# Mutating an antibody Fv against a Polaromonas DUF3606 protein

The target is a DUF3606 domain-containing protein from Polaromonas, and the sequence used here may represent just one domain of it. The binding site is largely helical, bordered by loops, and mixes hydrophobic side chains with charged ones.

Target sequence: MQSNPPNFLPNVHAPSNEPININEPASVNYWLAALRCSELELRMAVAEVGTGARDVGTELGRAV

The binder is an antibody Fv, made of the variable domains of a heavy chain (HC) and a light chain (LC).

Starting design: VH: EVQLVESGAEVVKPGASVKMSCKASGYTFTSYTMHWIKQTPGQGLEWIGAIVPAFDFTSYTQKFKVKATLTSDKSSSTAYMQLSSLTSEDSAVYFCARLRGVLNTEFLYWGQGTSVTVSS VL: DIVMTQSPASLTVSLGQRATISCRASKSVIRFGIDRLHWYQQRPGQPPKLLIYLASKLLSGVPARFNGSGSGTDFTLNIHPVEEEDAATYYCQHTGGDHFTFGSGTKLEIK

In silico complex, binder last:
């Protein structure tokens, strides 16, 4: 299935927990757009909950 | 319990550098970000920037990009901030602080502050 | 670039009365559907202490006489009834952008 073009609306409920590669600029840029977050926010989230994309998206959307 | 203990007060001359520390305990150091905040005598809190020790990643406000350098030592669970080319405008109390968690962005844990006085 | 305007810069309130402190942001501080605005108390010689997070949520252990309200760009901290120990400086803080910006502070004195 073709994903939506990168209009980059967040998908904080990603169906898979695929790993985010914080050492690869393309992976970082993809997830900054997909999650609508800053690089600091992405790296803080990965440090706190690991590289799983679903876990990171959930943490970034957590209230309280 | 989470504790942040900062190094002691500094009196330094204009043009010098100073390096202060923030020793963390009570949590996994590499799982959280360390933040630094400047407080000018009498008033005002300014966020300087942050370090993510797990990745040695730093982010600064534009005002502090040249003035401040953030580092950390994972083996001692200690974060550092160095201030360069000091002027009287750098006289302040400097806090290290940690958020409760990512994007809940309130600073729940604070060090006691390091006072820096730049005096000729 | 979100500018925080906190008012008044200082106020003096009699014991038992109400203190009202305003914090206004130049742009909405809502991020991911949540008001990212926090209030801190700071006594001289001490670090800031969190009172209220996410605009209106009282941190456990903070007295119920502290109340936060507002949304988007306009926020209020109320202290009622004011007690002697409330003499301090109060700061709002937003995290609705890339940086963590504090208001300029409000000094509360008890008369």
């Amino acid at each position: 299935m073709q994903s939506n073009p990168p209009n980059f609306l967040p998908n904080v409920h990603a169906p898979s927990n695929e790993p985010i590669n914080i050492n690869e600029p393309a992976s970082v840029n993809y997830w900054l757009a997909a999650l609508r977050c800053s690089e600091l926010e992405l790296r803080m989230a990965v440090a706190e909950v690991g590289t799983g994309a679903r876990d990171v998206g959930t943490e970034l959307g957590r209230a309280v | 319990e989470v504790q942040l203990v900062e190094s002691g007060a500094e009196v330094v001359k204009p043009g010098a550098s100073v390096k202060m520390s923030c020793k963390a305990s009570g949590y996994t150091f590499t799982s959280y970000t360390m933040h630094w905040i400047k407080q000018t005598p009498g008033q005002g809190l300014e966020w300087i920037g942050a370090i993510v020790p797990a990745f040695d990643f730093t982010s600064y406000t534009q005002k502090f990009k040249v003035k401040a350098t953030l580092t950390s030592d994972k083996s001692s669970s200690t974060a550092y901030m160095q201030l360069s080319s000091l002027t009287s405008e750098d006289s302040a109390v400097y806090f290290c602080a940690r958020l409760r968690g990512v994007l809940n962005t309130e600073f729940l844990y604070w060090g006691q502050g390091t006072s820096v006085t730049v005096s000729s | 670039d979100i500018v925080m305007t906190q008012s008044p810069a200082s106020l003096t309130v009699s014991l038992g009365q109400r203190a009202t402190i305003s914090c206004r942001a130049s742009k909405s501080v809502i991020r991911f559907g949540i008001d990212r605005l926090h209030w801190y108390q700071q006594r001289p010689g001490q670090p800031p202490k969190l009172l209220i997070y996410l605009a209106s949520k009282l941190l456990s252990g903070v007295p119920a006489r502290f109340n936060g309200s507002g949304s988007g760009t306009d926020f209020t901290l109320n202290i009622h009834p004011v007690e002697e120990e409330d003499a301090a400086t109060y700061y709002c803080q937003h995290t609705g952008g890339d940086h963590f910006t504090f208001g300029s502070g409000t000094k509360l004195e008890i008369k």

Numbering runs sequentially along each chain and follows no antibody convention. Binder residues carry the prefix HC or LC, and residues without a prefix belong to the target. All structures and binding effects described here come from computation, not measurement.

In the starting model, CDR-H2 lies against the helical stretch from E39 to A47, while CDR-H1 and CDR-H3 meet M44 and E48. CDR-L1 reaches R36 and E41. Each variant is built from, and compared with, the reference, meaning the best design up to that point.

## 1. LC Y53I

The LC Y53I variant is predicted to bind more loosely than the reference, here the starting design. The mutation replaces an aromatic framework residue with a branched aliphatic one. Neither makes a lasting contact with the target, so the contacts do not explain the loss. An indirect effect on neighboring loops is possible. The tyrosine stays.

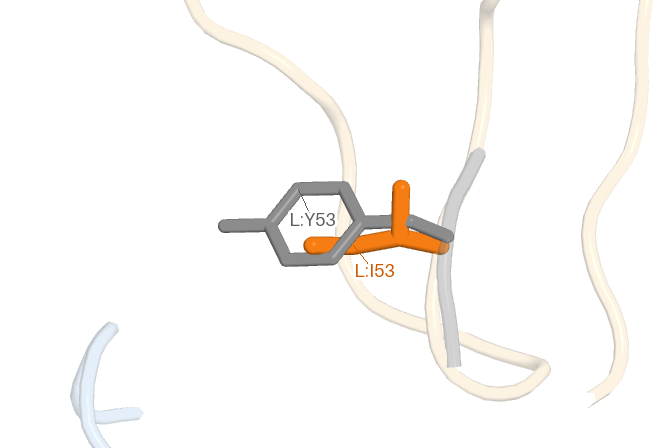
LC Y53I, with the old binder laid onto the new pose and no target residue near enough to draw; close-ups show the old side chain in gray, the new one in orange and target residues in blue. In every panel, a dashed line is a polar contact in that particular model; the discussion ignores those that don't recur across predictions.

## 2. HC S31K

As a result of HC S31K, predicted affinity increases. This CDR-H1 position sits at the edge of the interface, where serine and lysine alike only graze A47 and E48. Elsewhere, the backbone of LC G97 gains a hydrogen bond to E41.

A long, positively charged side chain may suit the neighborhood of the acidic E48, although this model shows no salt bridge between them. The variant becomes the reference.

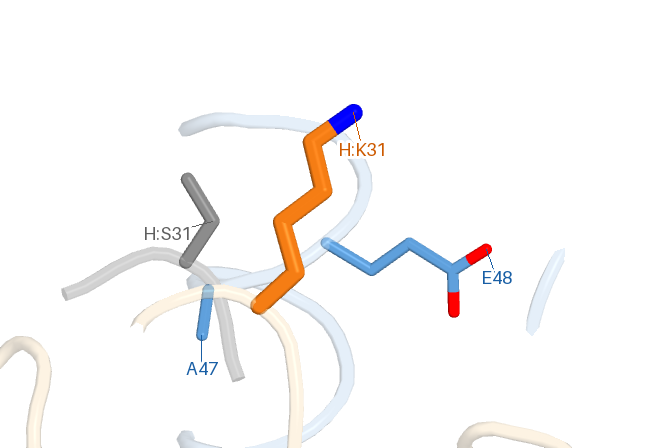
HC S31K beside target residues A47 and E48.

## 3. HC F57L

HC F57L is flagged for a large predicted loss of affinity. In the reference, this CDR-H2 phenylalanine rests against E39, L40 and R43. With leucine, the complex cannot be modelled reliably, so no new contacts can be described.

Leucine is hydrophobic but lacks a broad, flat face. The ring is probably needed to cover L40 together with the aliphatic stems of the charged residues beside it. The mutation is dropped.

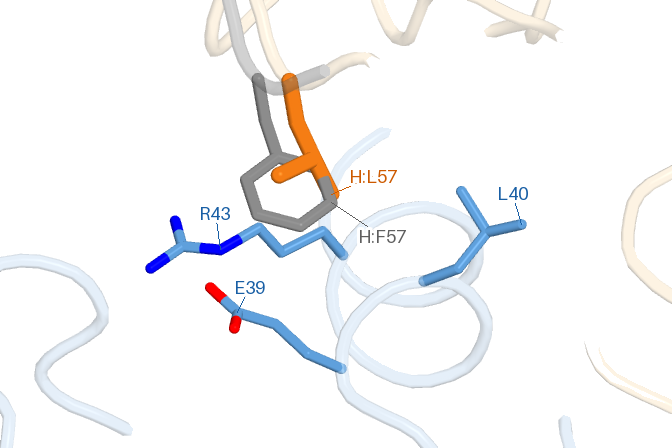
HC F57L with target residues E39, L40 and R43.

## 4. HC L99M

When HC L99M is introduced into the reference, predicted binding improves. Both side chains contact M44 from CDR-H3, and the new interactions appear elsewhere. HC L103 forms a backbone-to-backbone hydrogen bond with E59, LC F32 meets G61, and LC R36 hydrogen-bonds to the backbone of L60.

Methionine is unbranched and more flexible than leucine. It may preserve the hydrophobic contact while letting nearby loops settle against the target. This variant is the new reference, carrying HC S31K as well.

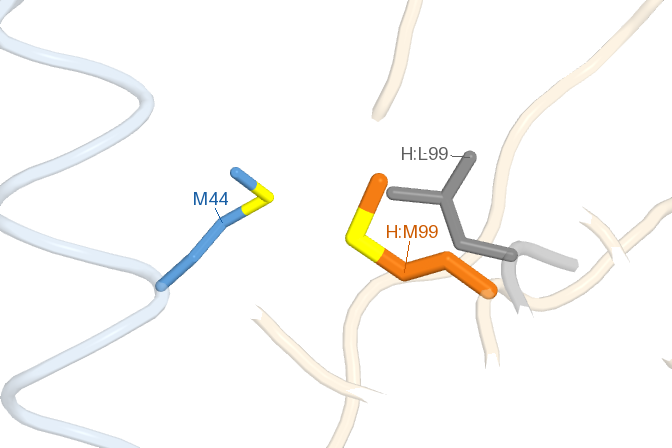
HC L99M next to target residue M44.

## 5. HC Y32N/L103Y

The HC Y32N/L103Y variant is expected to bind on a par with the reference. In CDR-H1, asparagine gives up the tyrosine's contact with E48. HC K31, which leans on E48 in the current reference, loses that contact too. In CDR-H3, the new tyrosine keeps the backbone pairing with E59, adds further hydrogen bonding to it and extends to G61.

A loss in one loop may offset a gain in the other, or both mutations may matter little. Neither is kept.

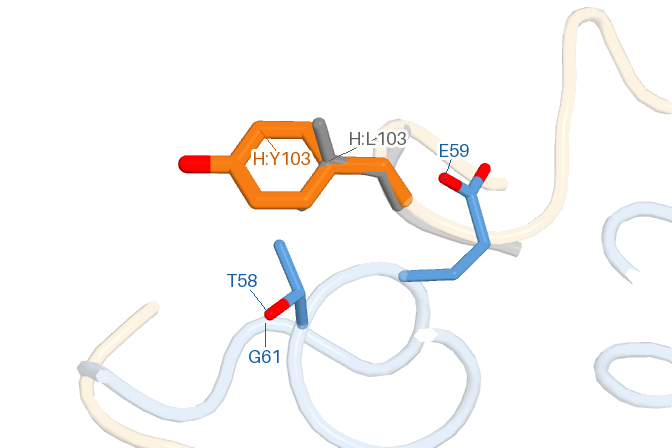
HC L103Y with target residues T58, E59 and G61.

## 6. LC F100M

With LC F100M, computed affinity holds. The CDR-L3 phenylalanine lies against L40 and M44, whereas methionine only brushes L40. The thinner contact carries no evident cost, which suggests that this ring contributes less than its place beside the hydrophobic patch would imply. The reference is unchanged.

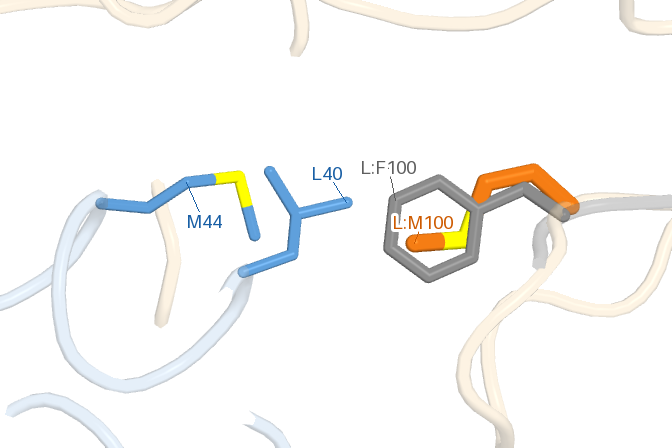
LC F100M near target residues L40 and M44.

## 7. HC K31F/V102H

The prediction for HC K31F/V102H points to a large loss of affinity. Phenylalanine at HC 31 only skims A47 and E48. At HC 102, valine had nestled among M44, A45, E48 and E59, with its backbone hydrogen-bonded to E48. Histidine also hydrogen-bonds to E48, but it leaves the other residues and touches R62.

HC L103 shifts onto M44, A45 and L60 and loses its backbone pairing with E59. The contacts of HC Y32 with E48 and HC A50 with L40 also disappear. A larger, polar ring plausibly fits the valine's niche poorly, but the two mutations cannot be judged separately. Both are discarded.

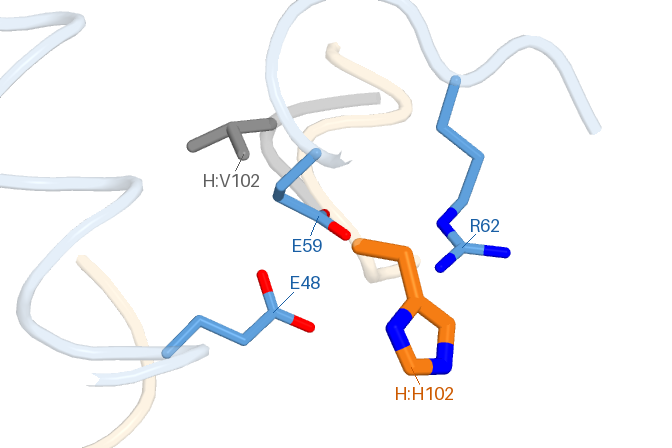
HC V102H with target residues E48, E59 and R62, the old binder laid onto the new pose.

## 8. HC Y32F

When HC Y32F enters the reference, modelled binding holds steady. The mutation removes only the hydroxyl group, and the ring still lies against E48. The hydroxyl therefore seems dispensable. Together with variant 5, this suggests a fairly tolerant position. Tyrosine is retained.

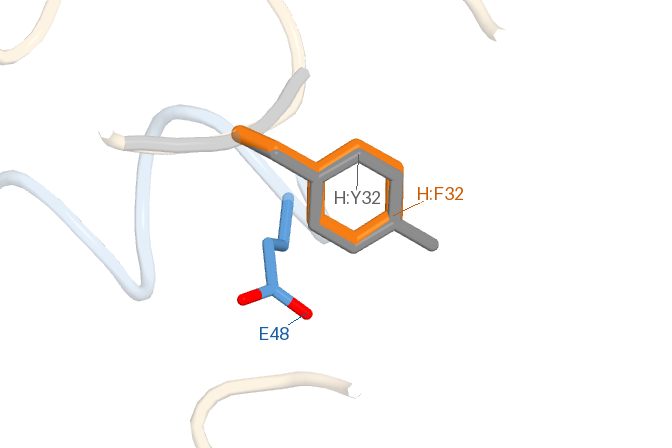
HC Y32F beside target residue E48.

## 9. HC M99G

The HC M99G variant is predicted to bind far more loosely than the reference. Glycine has no side chain to offer M44, and the contact vanishes. HC L103 moves onto E41, M44 and A45, while HC K31 and HC Y32 lose E48 and HC W47 loses L40.

Leucine and methionine both fill this space. Emptying it, and making the backbone more flexible, probably lets CDR-H3 rearrange at the expense of neighboring contacts. Methionine stays.

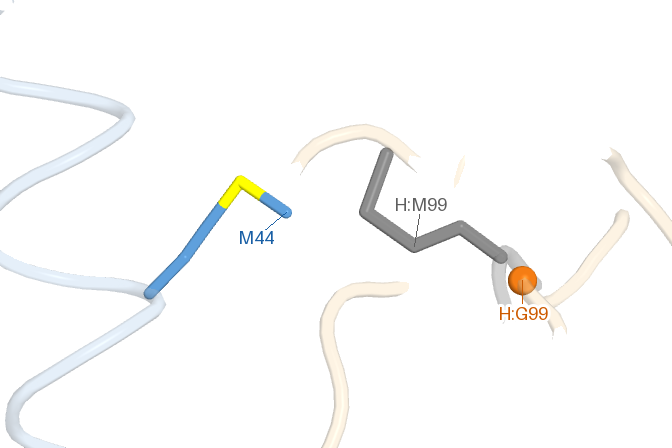
HC M99G and target residue M44.

## 10. HC A54L

Following HC A54L, predicted affinity is essentially unchanged. The CDR-H2 alanine hardly reaches A47, and the longer leucine makes proper contact with it. There is evidently room for a larger side chain, but the extra contact may be too peripheral to matter. The mutation is not carried forward.

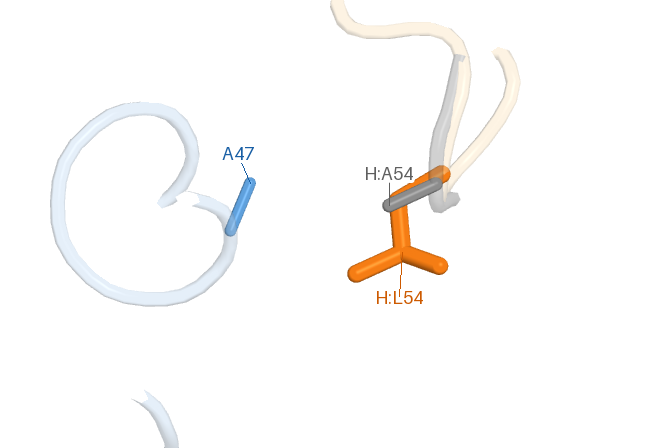
HC A54L next to target residue A47.

## 11. HC F55L

HC F55L is flagged for a predicted loss of affinity. The CDR-H2 phenylalanine spans a mostly nonpolar surface formed by I22, R43, V46 and A47. Leucine keeps I22, R43 and V46 but no longer reaches A47.

Farther away, HC K31 and HC Y32 lose E48, HC S59 loses L40, and HC L103 gains M44 and L60. The smaller side chain appears to cover the patch incompletely and allow the binder to shift. The reference keeps phenylalanine.

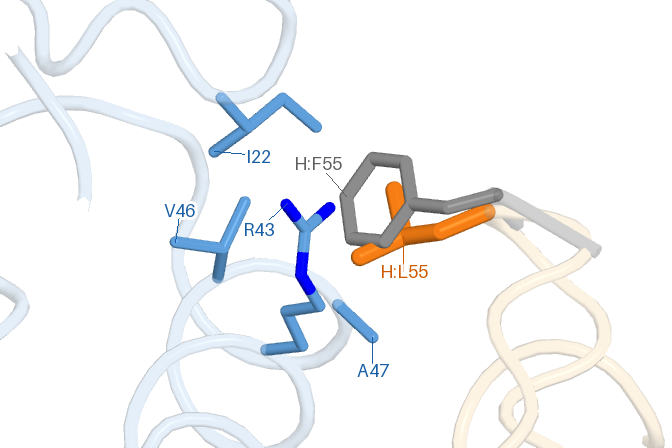
HC F55L among target residues I22, R43, V46 and A47.

## 12. HC F55V with LC D98Y

When HC F55V/LC D98Y is introduced, predicted binding declines sharply. In the reference, HC F55 covers the patch just described, and LC D98 in CDR-L3 lightly touches S38 and L40. The variant gives no dependable binding geometry from which to read new contacts.

Valine is smaller still than leucine, so the result fits a need for bulk at HC 55. The large tyrosine at LC 98 could also be responsible. Neither mutation is kept.

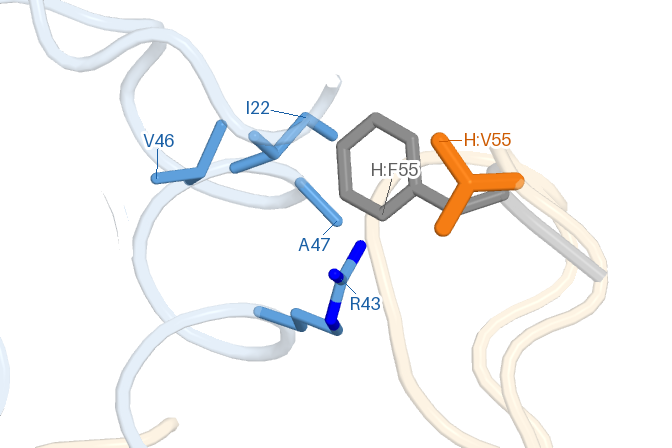
HC F55V with target residues I22, R43, V46 and A47.

## 13. HC T33V

The HC T33V variant is expected to be a weaker binder than the reference. Valine has nearly the shape of threonine, with a methyl in place of the hydroxyl, and both contact M44 from CDR-H1.

LC F100 loses its contact with L40, but variant 6 weakens that contact without penalty, so it is an incomplete explanation. The hydroxyl may help organize the binder's own loops. Threonine is retained.

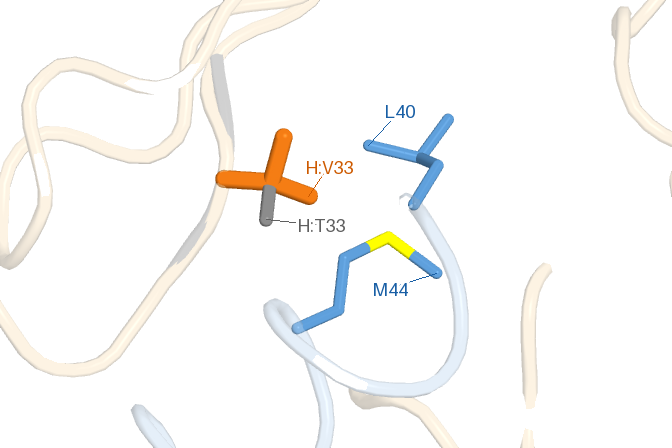
HC T33V near target residues L40 and M44.

## 14. HC F57S

As a result of HC F57S, computed affinity falls steeply. Serine hydrogen-bonds to R43 but gives up the ring's packing against E39, L40 and R43. An exposed hydrogen bond competes with water and is unlikely to repay the loss of so much buried surface. With leucine also faring poorly here, the aromatic ring seems to be the important feature. It stays in the reference.

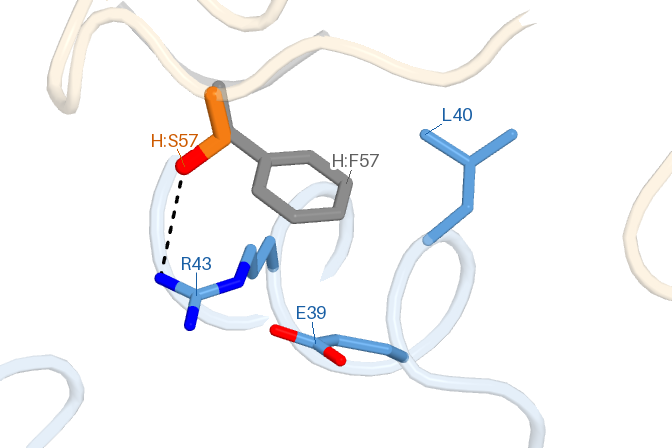
HC F57S with target residues E39, L40 and R43.

## 15. HC V52F

The model flags HC V52F for a large loss of affinity. Valine at this CDR-H2 position touches R43, and phenylalanine extends to M44 and A47 as well. HC K31 trades its packing against E48 for a salt bridge, and HC L103 gains M44. However, HC Y32 loses E48 and HC W47 loses L40.

The ring probably crowds the center of the interface and displaces its neighbors, so added contacts need not mean a better fit. The mutation is dropped.

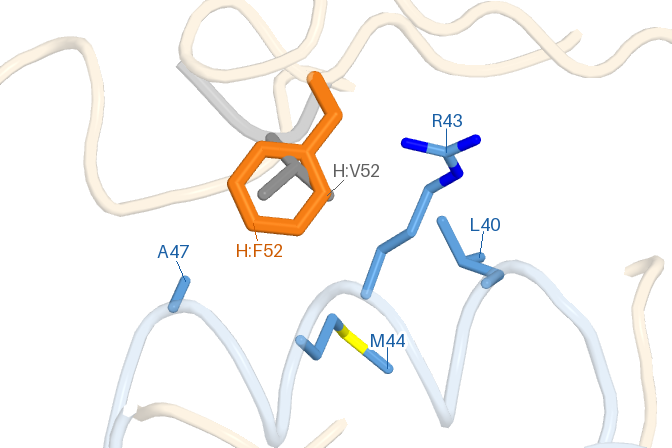
HC V52F among target residues L40, R43, M44 and A47.

## 16. HC L103G with LC R31Y

When HC L103G/LC R31Y is introduced into the reference, predicted binding improves. Glycine gives up the backbone pairing with E59 and now only grazes that residue. In CDR-L1, the arginine had formed a salt bridge with E41 and a hydrogen bond to the backbone of R36. Tyrosine instead lies against E41 and hydrogen-bonds to both E41 and R62.

LC D98 gains contact with L40, while HC W47 and HC A50 lose it and LC F32 leaves G61. A neutral ring that can donate and accept hydrogen bonds may suit this mixed-charge surface better than arginine, and glycine may relax CDR-H3. Neither mutation is tested alone, so the credit belongs to the pair. Both are kept.

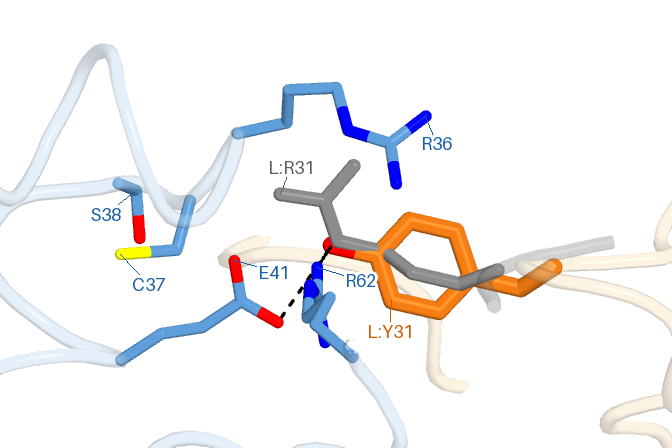
LC R31Y with target residues R36, C37, S38, E41 and R62.

## The final design

Variant 16 is the best design overall, combining HC S31K/L99M/L103G with LC R31Y. It is predicted to bind far better than the starting design, and its interface is modelled with confidence.

Final design: VH: EVQLVESGAEVVKPGASVKMSCKASGYTFTKYTMHWIKQTPGQGLEWIGAIVPAFDFTSYTQKFKVKATLTSDKSSSTAYMQLSSLTSEDSAVYFCARMRGVGNTEFLYWGQGTSVTVSS VL: DIVMTQSPASLTVSLGQRATISCRASKSVIYFGIDRLHWYQQRPGQPPKLLIYLASKLLSGVPARFNGSGSGTDFTLNIHPVEEEDAATYYCQHTGGDHFTFGSGTKLEIK

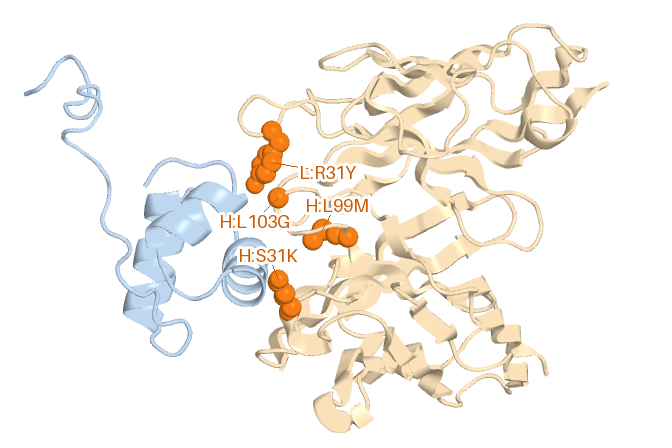
The whole final complex, with the target in pale blue, the binder in pale orange and side chains that differ from the start as orange spheres.

## What this target wants from a binder

The predictions favor close, largely nonpolar coverage of the helical surface around L40, R43, M44 and A47. Phenylalanine is preferred at HC 55, over I22, R43, V46 and A47, and at HC 57, over E39, L40 and R43. M44 is best met by a flexible hydrophobic side chain at HC 99, with threonine alongside at HC 33. Compact valines suit HC 52 and probably HC 102, though the latter is changed only as part of a pair.

At the charged rim, the predictions favor lysine at HC 31 near E48, and tyrosine at LC 31 between E41 and R62 when accompanied by glycine at HC 103. HC 32, HC 54 and LC 100 tolerate the substitutions tried without predicted gain.

The changes to avoid are shrinking the CDR-H2 aromatics, removing the side chain at HC 99 and forcing a ring into HC 52. Isoleucine at LC 53 and valine at HC 33 are also disfavored, although their contacts give little warning of it.